# Designing an antibody against β-L-arabinobiosidase

A proline, whose side chain closes into a small nonpolar ring, sits in a β-strand at the site considered here. The target is β-L-arabinobiosidase (HypBA2) from Bifidobacterium longum subsp. longum, possibly just one domain of it, and the binder is an antibody Fv, numbered sequentially along each chain. However plausible they seem, all structures and binding effects here are computed, not measured.

Target sequence: TNVDSASKSTTNVAKDADVTGTTYAEKDTNYPAKNAVDGKTVMESFWGTKGSENKTDTLNIKFKDGKQKIDDIRLYFYQSSSSQTISGYAEPANYKLEYQKDDGTWAPIADQVRTPNYAGANYNRIQFTPVETTTIRVTFTPQAGMAVGVKEIEAYNT

Starting design: VH: QVQLVQSGAEVKKPGASVKVSCKAFGYTFTGHYLHWVRQAPGQGLEWVGWINPNSGDTNYAQKFQGRVTMTRDTSISTAYMELSRLRSDDTAVYYCARVRWGYDAFDIWGQGTMVTVSS VL: DIQMTQSPSSVSASVGDRVTIACRASQSISSYLNWYQQRPGKAPQLLIYYASSLQSGVPSRFSGSGSGTDFTLTINSLQPEDFATYYCQQSYYTPWTFGGGTKLEIK

Backbone model:
Amino acid sequence: TNVDSASKSTTNVAKDADVTGTTYAEKDTNYPAKNAVDGKTVMESFWGTKGSENKTDTLNIKFKDGKQKIDDIRLYFYQSSSSQTISGYAEPANYKLEYQKDDGTWAPIADQVRTPNYAGANYNRIQFTPVETTTIRVTFTPQAGMAVGVKEIEAYNT
Amino acid sequence: QVQLVQSGAEVKKPGASVKVSCKAFGYTFTGHYLHWVRQAPGQGLEWVGWINPNSGDTNYAQKFQGRVTMTRDTSISTAYMELSRLRSDDTAVYYCARVRWGYDAFDIWGQGTMVTVSS
Amino acid sequence: DIQMTQSPSSVSASVGDRVTIACRASQSISSYLNWYQQRPGKAPQLLIYYASSLQSGVPSRFSGSGSGTDFTLTINSLQPEDFATYYCQQSYYTPWTFGGGTKLEIK
Repeated sequence: TNVDSASKSTTNVAKDADVTGTTYAEKDTNYPAKNAVDGKTVMESFWGTKGSENKTDTLNIKFKDGKQKIDDIRLYFYQSSSSQTISGYAEPANYKLEYQKDDGTWAPIADQVRTPNYAGANYNRIQFTPVETTTIRVTFTPQAGMAVGVKEIEAYNT
Repeated sequence: QVQLVQSGAEVKKPGASVKVSCKAFGYTFTGHYLHWVRQAPGQGLEWVGWINPNSGDTNYAQKFQGRVTMTRDTSISTAYMELSRLRSDDTAVYYCARVRWGYDAFDIWGQGTMVTVSS
Repeated sequence: DIQMTQSPSSVSASVGDRVTIACRASQSISSYLNWYQQRPGKAPQLLIYYASSLQSGVPSRFSGSGSGTDFTLTINSLQPEDFATYYCQQSYYTPWTFGGGTKLEIK
């Protein structure tokens, strides 16, 4: 392996992650949680919360290859528009990023630099001091009257 | 030095409007939401609303909906809160405060602006 | 909206005492609970975030604990500058809401 770049790569470690533990699993729609980690950012491949009665919903991402060092998360939201056939989705009002510590407890990912600093309609990049973890979760608060659609979540060590 | 500096005290009559300013120093103004929180004399803290200084988007507490307007001027790193149709129970100190993402806490507060509404 | 209930509403104590302030949320807020100190005539200042983490520059005699719905701020060995009003605040659900405050007075 390349020793100088062994822990730095362009590899998305969230791809094909285990999404068990996600708080809303749509049974009557085509927008399951696995769509958020399938490596596609196209409009028809997203996890959707339409129909959820929860005040918030949490996407749980357990990395396929176990413990990873990450410092960079990318979130891609689905947003309904006049040119879209799937209605009722907008970026969330806010989101909270957490990682699981070795003892199984959760902690917020600290000192985030968000680009943009609000939930952007499509692309969001969140950079932070590296953490080592097997699992991240993101809790979304929807805008009033809207559902949240997550096209993809990616995680990198940059 | 990171700080938020607010405009001076105001005395207003019922029915008037007030506009309070909050100028940011020492950080990227558009990189953090600003919240407005008020405190009536001898009372606790009450959330008024927030503004995203980058986009101009706002969210107001329902009790202030229709009476409050939050704006900003990014060229001078300044946010504004305007409250109209003032009543005596709007007498309070009005604070602006910056959000620290991750823990979602107010890490920097302005010094406060006293608004007194009296006939 | 999430109701935050602080107790007691006031407490009298002497320099050197240990004081405990409770804060209860109307439903679980995980650990997204912050504590602020407000000295008379001053703006609030962040003391503790995420239930138990101490803000930079805050003396170690302050500590926070709890998760879910029940939270505690503890001040060990009170100093003269600690006589102030303390507020808890949840940041898990929008709108963010504050407790009613606890005034700590010198005995």

Each candidate adds mutations to the best design so far, called the reference.

## 1. Heavy-chain W101Y and light-chain S53R+Y92W

The starting design has no reliable placement on the target, so the old residues' contacts are unknown. Swapped into the reference, these mutations boost predicted binding, and all three are carried forward. The placement stays uncertain, so no contact explains the gain.

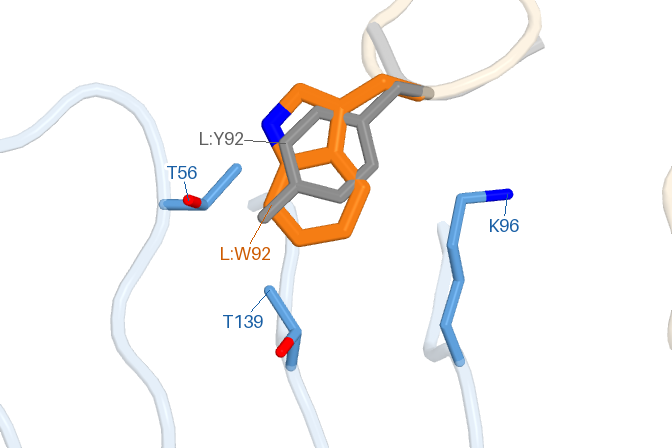
Light-chain Y92W, with the old side chain gray, the new one orange, and target Thr56, Lys96 and Thr139 blue. These views use one predicted model apiece and draw its polar contacts as dashes; the text counts only contacts that most of the models share.

## 2. Heavy-chain T30L and light-chain Y50I+S91W+W92E

None of the replaced residues has a known partner. In this model, the mutations appear to leave the antibody worse at binding, and they are dropped. Trading light-chain Trp92's large ring for a negative charge may contribute, but no dependable structure shows this.

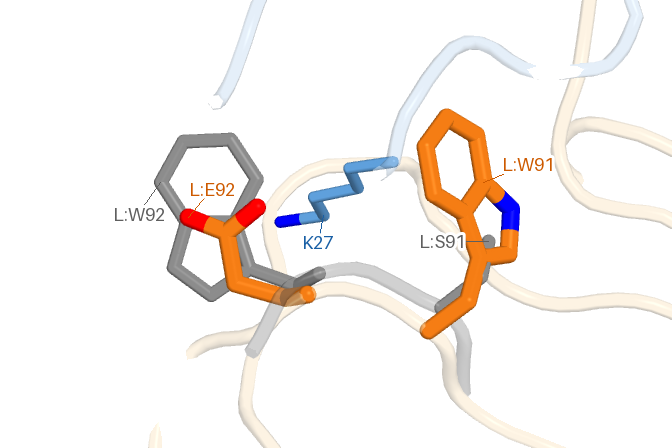
Light-chain S91W+W92E with target Lys27, the reference overlaid on the candidate's pose.

## 3. Heavy-chain S55W and light-chain S91D+Y93W+W96D

Two tryptophans and two aspartates replace residues whose contacts are likewise unknown. This combination within the binding loops is predicted to disfavor binding and is discarded. Aspartates are costly to bury without partners, though with the orientation unsettled, that explanation is a guess.

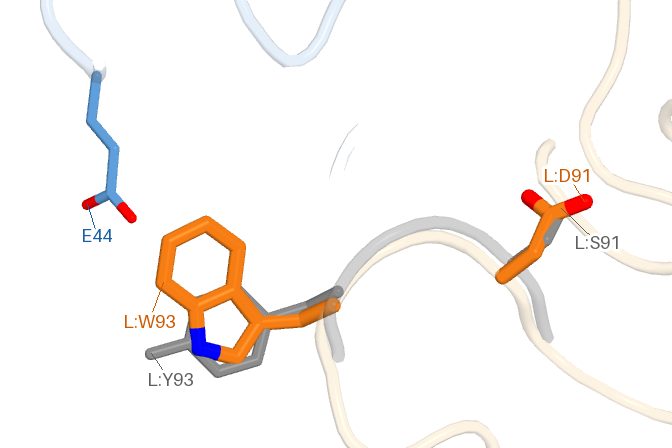
Light-chain S91D+Y93W with target Glu44, the reference overlaid on the candidate's pose.

## 4. Heavy-chain Y101W and light-chain Y50A+W92Y

Two positions revert and light-chain Tyr50 loses its ring, all without established contacts. Introduced into the reference, the mutations impair modelled binding and are not kept. No trustworthy complex emerges to show why.

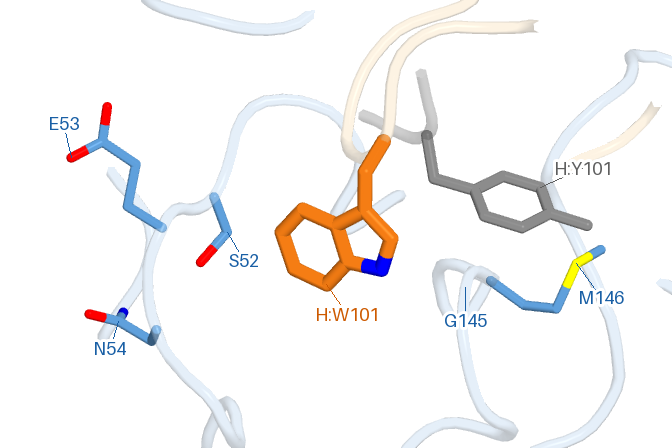
Heavy-chain Y101W with target Ser52, Glu53, Asn54 and Met146, the reference overlaid on the candidate's pose.

## 5. Light-chain Y50A+R53S+W92Y

Both inherited light-chain mutations revert alongside Y50A, again with no old contacts to consult. In this model, the antibody appears to bind less well, so the reference stands. Its placement is still unclear, but every candidate that removes light-chain Trp92 has fared worse, which suggests, without isolating it, that this ring matters.

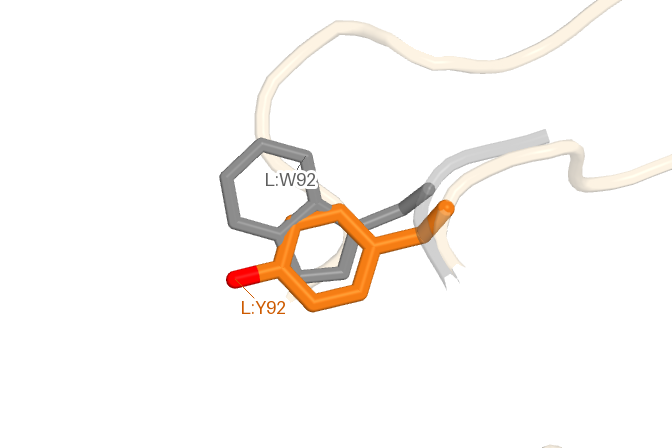
Light-chain W92Y, the reference overlaid on the candidate's pose, with no target residue near enough to draw.

## 6. Heavy-chain Y101W and light-chain Q27E+Y50A+T94Y

The four outgoing residues have no assignable partners. These mutations within the binding loops strongly favor predicted binding, and the candidate becomes the reference.

A defined interface now appears. Heavy-chain Trp101 rests against target Val113 and Asn117, and light-chain Glu27 forms a salt bridge with target Lys55. Light-chain Ala50 and Tyr94 only graze target Pro108 and Asn94, respectively. Candidate 4 also carries Y101W and Y50A, so the difference between the two lies in some combination of light-chain Glu27, Trp92 and Tyr94.

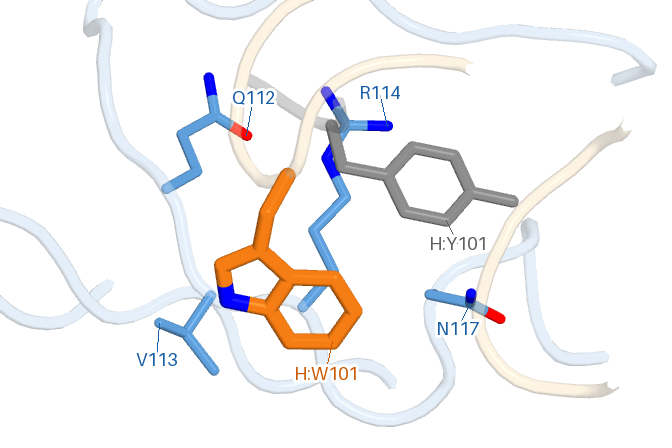
Heavy-chain Y101W with target Val113, Arg114 and Asn117, the preceding reference overlaid on the candidate's pose.

## 7. Heavy-chain R100K+W101N+G102D and light-chain Y94Q

Heavy-chain Arg100 pairs with target Asp111, Trp101 lies against target Val113 and Asn117, and Gly102 makes backbone-to-backbone hydrogen bonds with target Asp111 and Gln112. Light-chain Tyr94 brushes target Asn94. Swapped into the reference, the mutations do not appreciably alter predicted binding and are left behind.

Heavy-chain Lys100 and light-chain Gln94 find no steady partner. Heavy-chain Asn101 makes only glancing contacts, while Asp102 presses against target Gln112 and Arg114. New hydrogen bonds from the first heavy-chain loop to target Tyr118 and Ala93 may offset the losses.

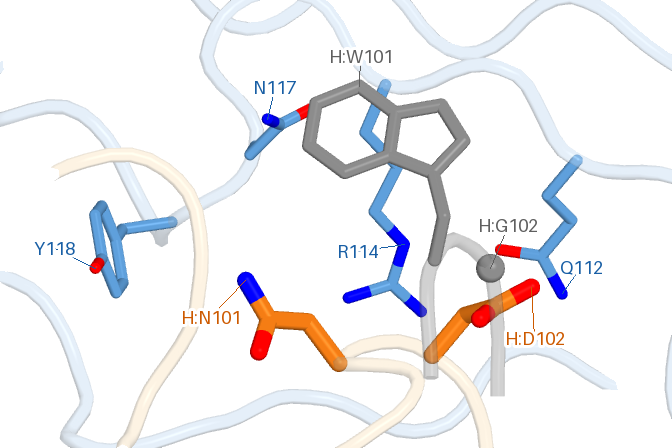
Heavy-chain W101N+G102D with target Gln112, Arg114, Asn117 and Tyr118, the reference overlaid on the candidate's pose.

## 8. Heavy-chain T30Y+G31S+Y33M+Y103F

Heavy-chain Thr30 grazes target Asn117, to which Gly31 hydrogen-bonds through its backbone. Heavy-chain Tyr33 and Tyr103 lean on target Tyr118 and Pro108, respectively. In this model, the antibody appears no better or worse at binding, and the reference stays.

Heavy-chain Tyr30 and Ser31 both make backbone bonds to target Asn117, Met33 disengages, and Phe103 covers target Pro108 and Ala110. Packing on the proline thus seems not to need a hydroxyl. Losing the backbone bonds of heavy-chain Gly102 may cancel any gains.

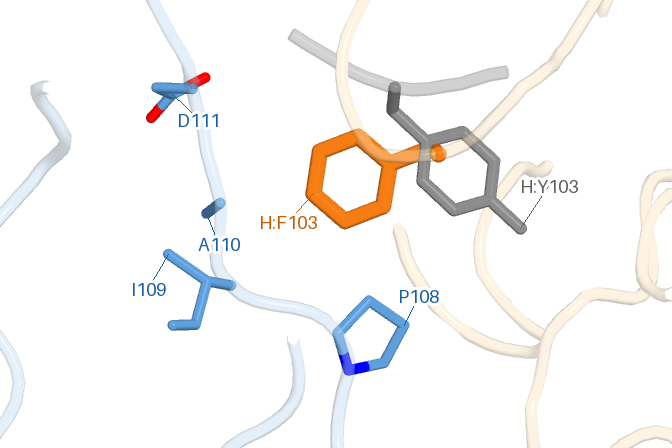
Heavy-chain Y103F with target Pro108, Ile109, Ala110 and Asp111.

## 9. Heavy-chain D57N+R100Y and light-chain Y93T+W96Y

Heavy-chain Asp57 and light-chain Trp96 lack steady partners. Heavy-chain Arg100 has its salt bridge to target Asp111, and light-chain Tyr93 sits against target Lys55, Thr56 and Thr141. These mutations within the binding region greatly favor predicted binding, and all four are carried forward.

Heavy-chain Asn57 hydrogen-bonds to target Gln143, perhaps because an amide can donate as well as accept. The other newcomers touch lightly: heavy-chain Tyr100 at target Gln112, light-chain Thr93 at target Lys55 and Thr56, and light-chain Tyr96 at target Asn94 and Lys96.

Elsewhere, heavy-chain Tyr33 and Trp50 engage target Ala93, and Trp101 reaches target Arg114. Heavy-chain positions 100 and 104 lose their salt bridges, and Gly102 its backbone bonds. The benefit may come from resettling the whole interface, and no single mutation can be credited.

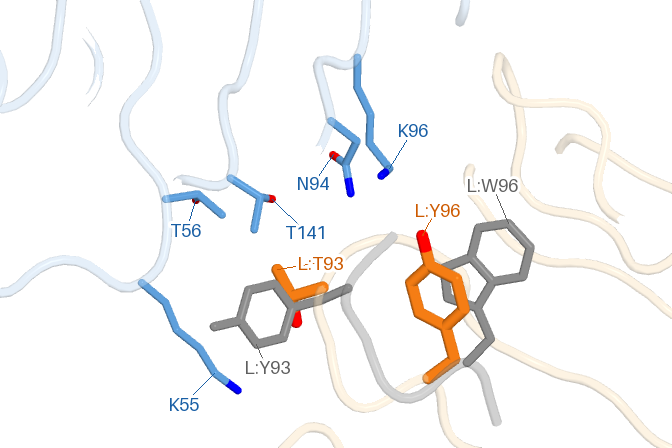
Light-chain Y93T+W96Y with target Lys55, Thr56, Asn94, Lys96 and Thr141.

## 10. Heavy-chain Y100W+W101H

Heavy-chain Tyr100 skims target Gln112, while Trp101 rests on target Arg114 and Asn117. Placed in the reference, the pair leaves computed binding about the same and is not adopted. Heavy-chain Trp100 has no lasting contact, and His101 settles against target Asn117 and Tyr118, suggesting that a smaller ring can serve here.

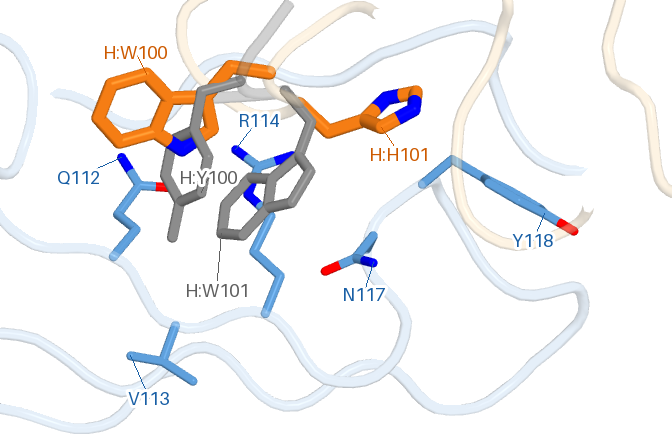
Heavy-chain Y100W+W101H with target Gln112, Arg114, Asn117 and Tyr118.

## 11. Heavy-chain H32M

Heavy-chain His32 makes no consistent target contact. In this model, H32M appears to leave binding much as it was, and it is set aside. The methionine just reaches target Asn117, while heavy-chain Trp101 loses its packing there and light-chain Tyr32 loses its bond to target Leu97. Neither lost contact seems decisive.

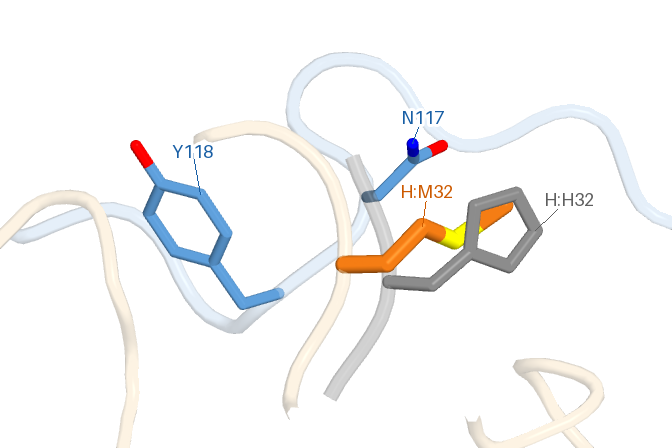
Heavy-chain H32M with target Asn117 and Tyr118.

## 12. Heavy-chain H32Y+W101H

The unengaged heavy-chain His32 changes along with Trp101, which lies on target Arg114 and Asn117. This pair within the binding loops has a neutral predicted influence and is not retained. Heavy-chain His101 only brushes target Gln112 and Asn117. Compensation may come from heavy-chain Tyr32, now against target Asn117, and light-chain Tyr96, now hydrogen-bonded to target Asn94.

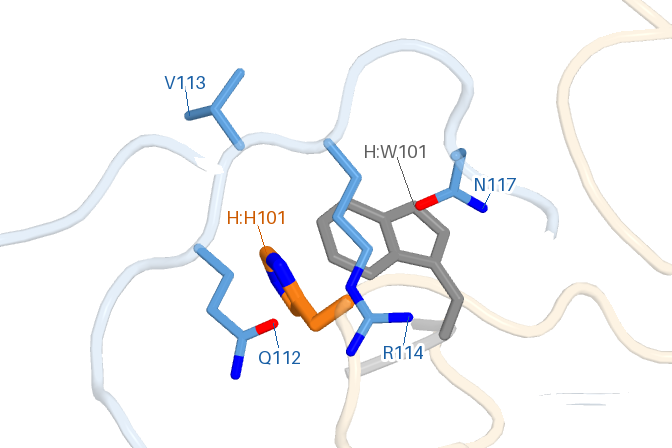
Heavy-chain W101H with target Gln112, Val113, Arg114 and Asn117.

## 13. Heavy-chain G31S+N52H+W101H

In the heavy chain, Gly31's backbone bonds to target Asn117, Asn52 grazes target Tyr118, and Trp101 covers target Arg114 and Asn117. Swapped in, the mutations make no clear difference to predicted binding, so the reference holds.

Heavy-chain Ser31 merely skims target Asn117, but His52 hydrogen-bonds to that residue and nestles against it and target Tyr118. Heavy-chain His101 bonds to the backbone of target Gln112. Contacts with target Ala93 and Gln143 disappear, so one set of interactions apparently replaces another.

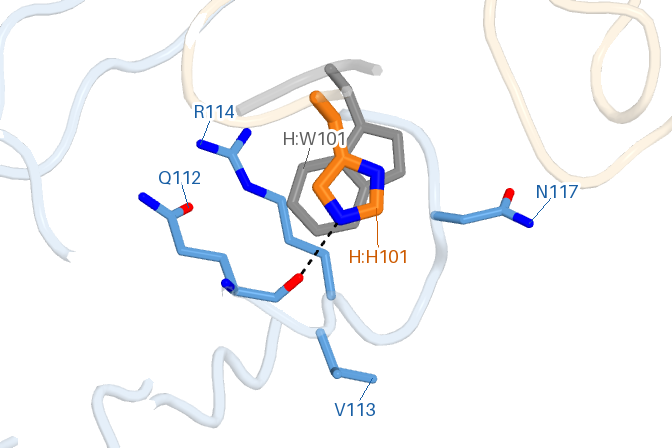
Heavy-chain W101H beside target Gln112, Val113, Arg114 and Asn117.

## 14. Heavy-chain H32Y+G102A

Heavy-chain His32 has no regular partner, and Gly102 lightly touches target Gln112 and Arg114. In this model, the antibody appears to bind about equally well, and neither mutation is kept. Heavy-chain Tyr32 grazes target Asn117, and Ala102 fits against target Gln112. The added packing may be offset by lost hydrogen bonds to the backbones of target Asp111 and Leu97.

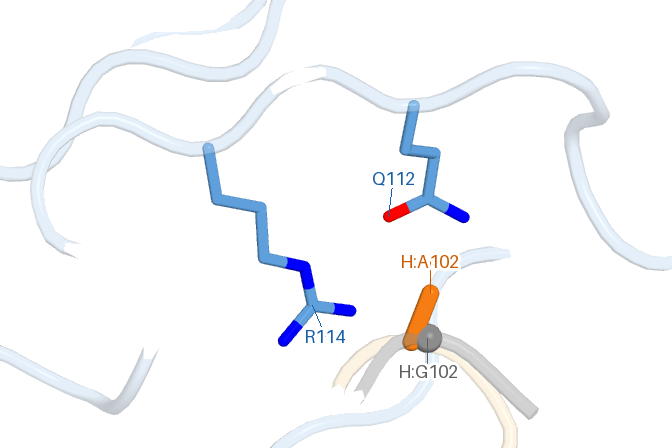
Heavy-chain G102A with target Gln112 and Arg114.

## What this target wants from a binder

Candidate 9 is the best overall, with a confidently modelled interface and far better predicted binding than the start. It carries heavy-chain D57N+R100Y and light-chain Q27E+Y50A+S53R+Y92W+Y93T+T94Y+W96Y.

Final design: VH: QVQLVQSGAEVKKPGASVKVSCKAFGYTFTGHYLHWVRQAPGQGLEWVGWINPNSGNTNYAQKFQGRVTMTRDTSISTAYMELSRLRSDDTAVYYCARVYWGYDAFDIWGQGTMVTVSS VL: DIQMTQSPSSVSASVGDRVTIACRASESISSYLNWYQQRPGKAPQLLIYAASRLQSGVPSRFSGSGSGTDFTLTINSLQPEDFATYYCQQSWTYPYTFGGGTKLEIK

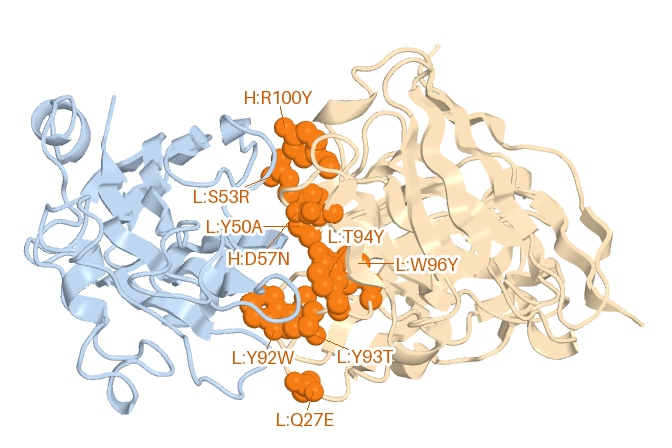
The final complex, with the target pale blue, the binder pale orange, and side chains that differ from the start as orange spheres.

The predictions favor aromatic rings across the target's strands. Heavy-chain Tyr103 and light-chain Tyr32 cover target Pro108 and bond to the target's backbone. Light-chain Trp92 spans target Lys96, Glu98 and Thr139, while light-chain Tyr94 bonds to target Asn94 and rests on target Thr141. Heavy-chain Tyr33 and Trp50 engage target Ala93.

Around these rings, the favored design places complementary polar groups: heavy-chain Asn57 for target Gln143, and light-chain Asp1, Ser30 and Arg53 for target Lys55, Glu98 and Asp111, respectively. Heavy-chain Trp101 covers target Arg114 and Asn117, although designs with histidine there fare similarly.

The predictions argue against replacing light-chain Trp92 or putting acidic residues at light-chain positions 91, 92 and 96, though both warnings rest on grouped mutations and uncertain structures. Extra contacts around target Asn117 bring no clear predicted gain, probably because they tend to come at the expense of others.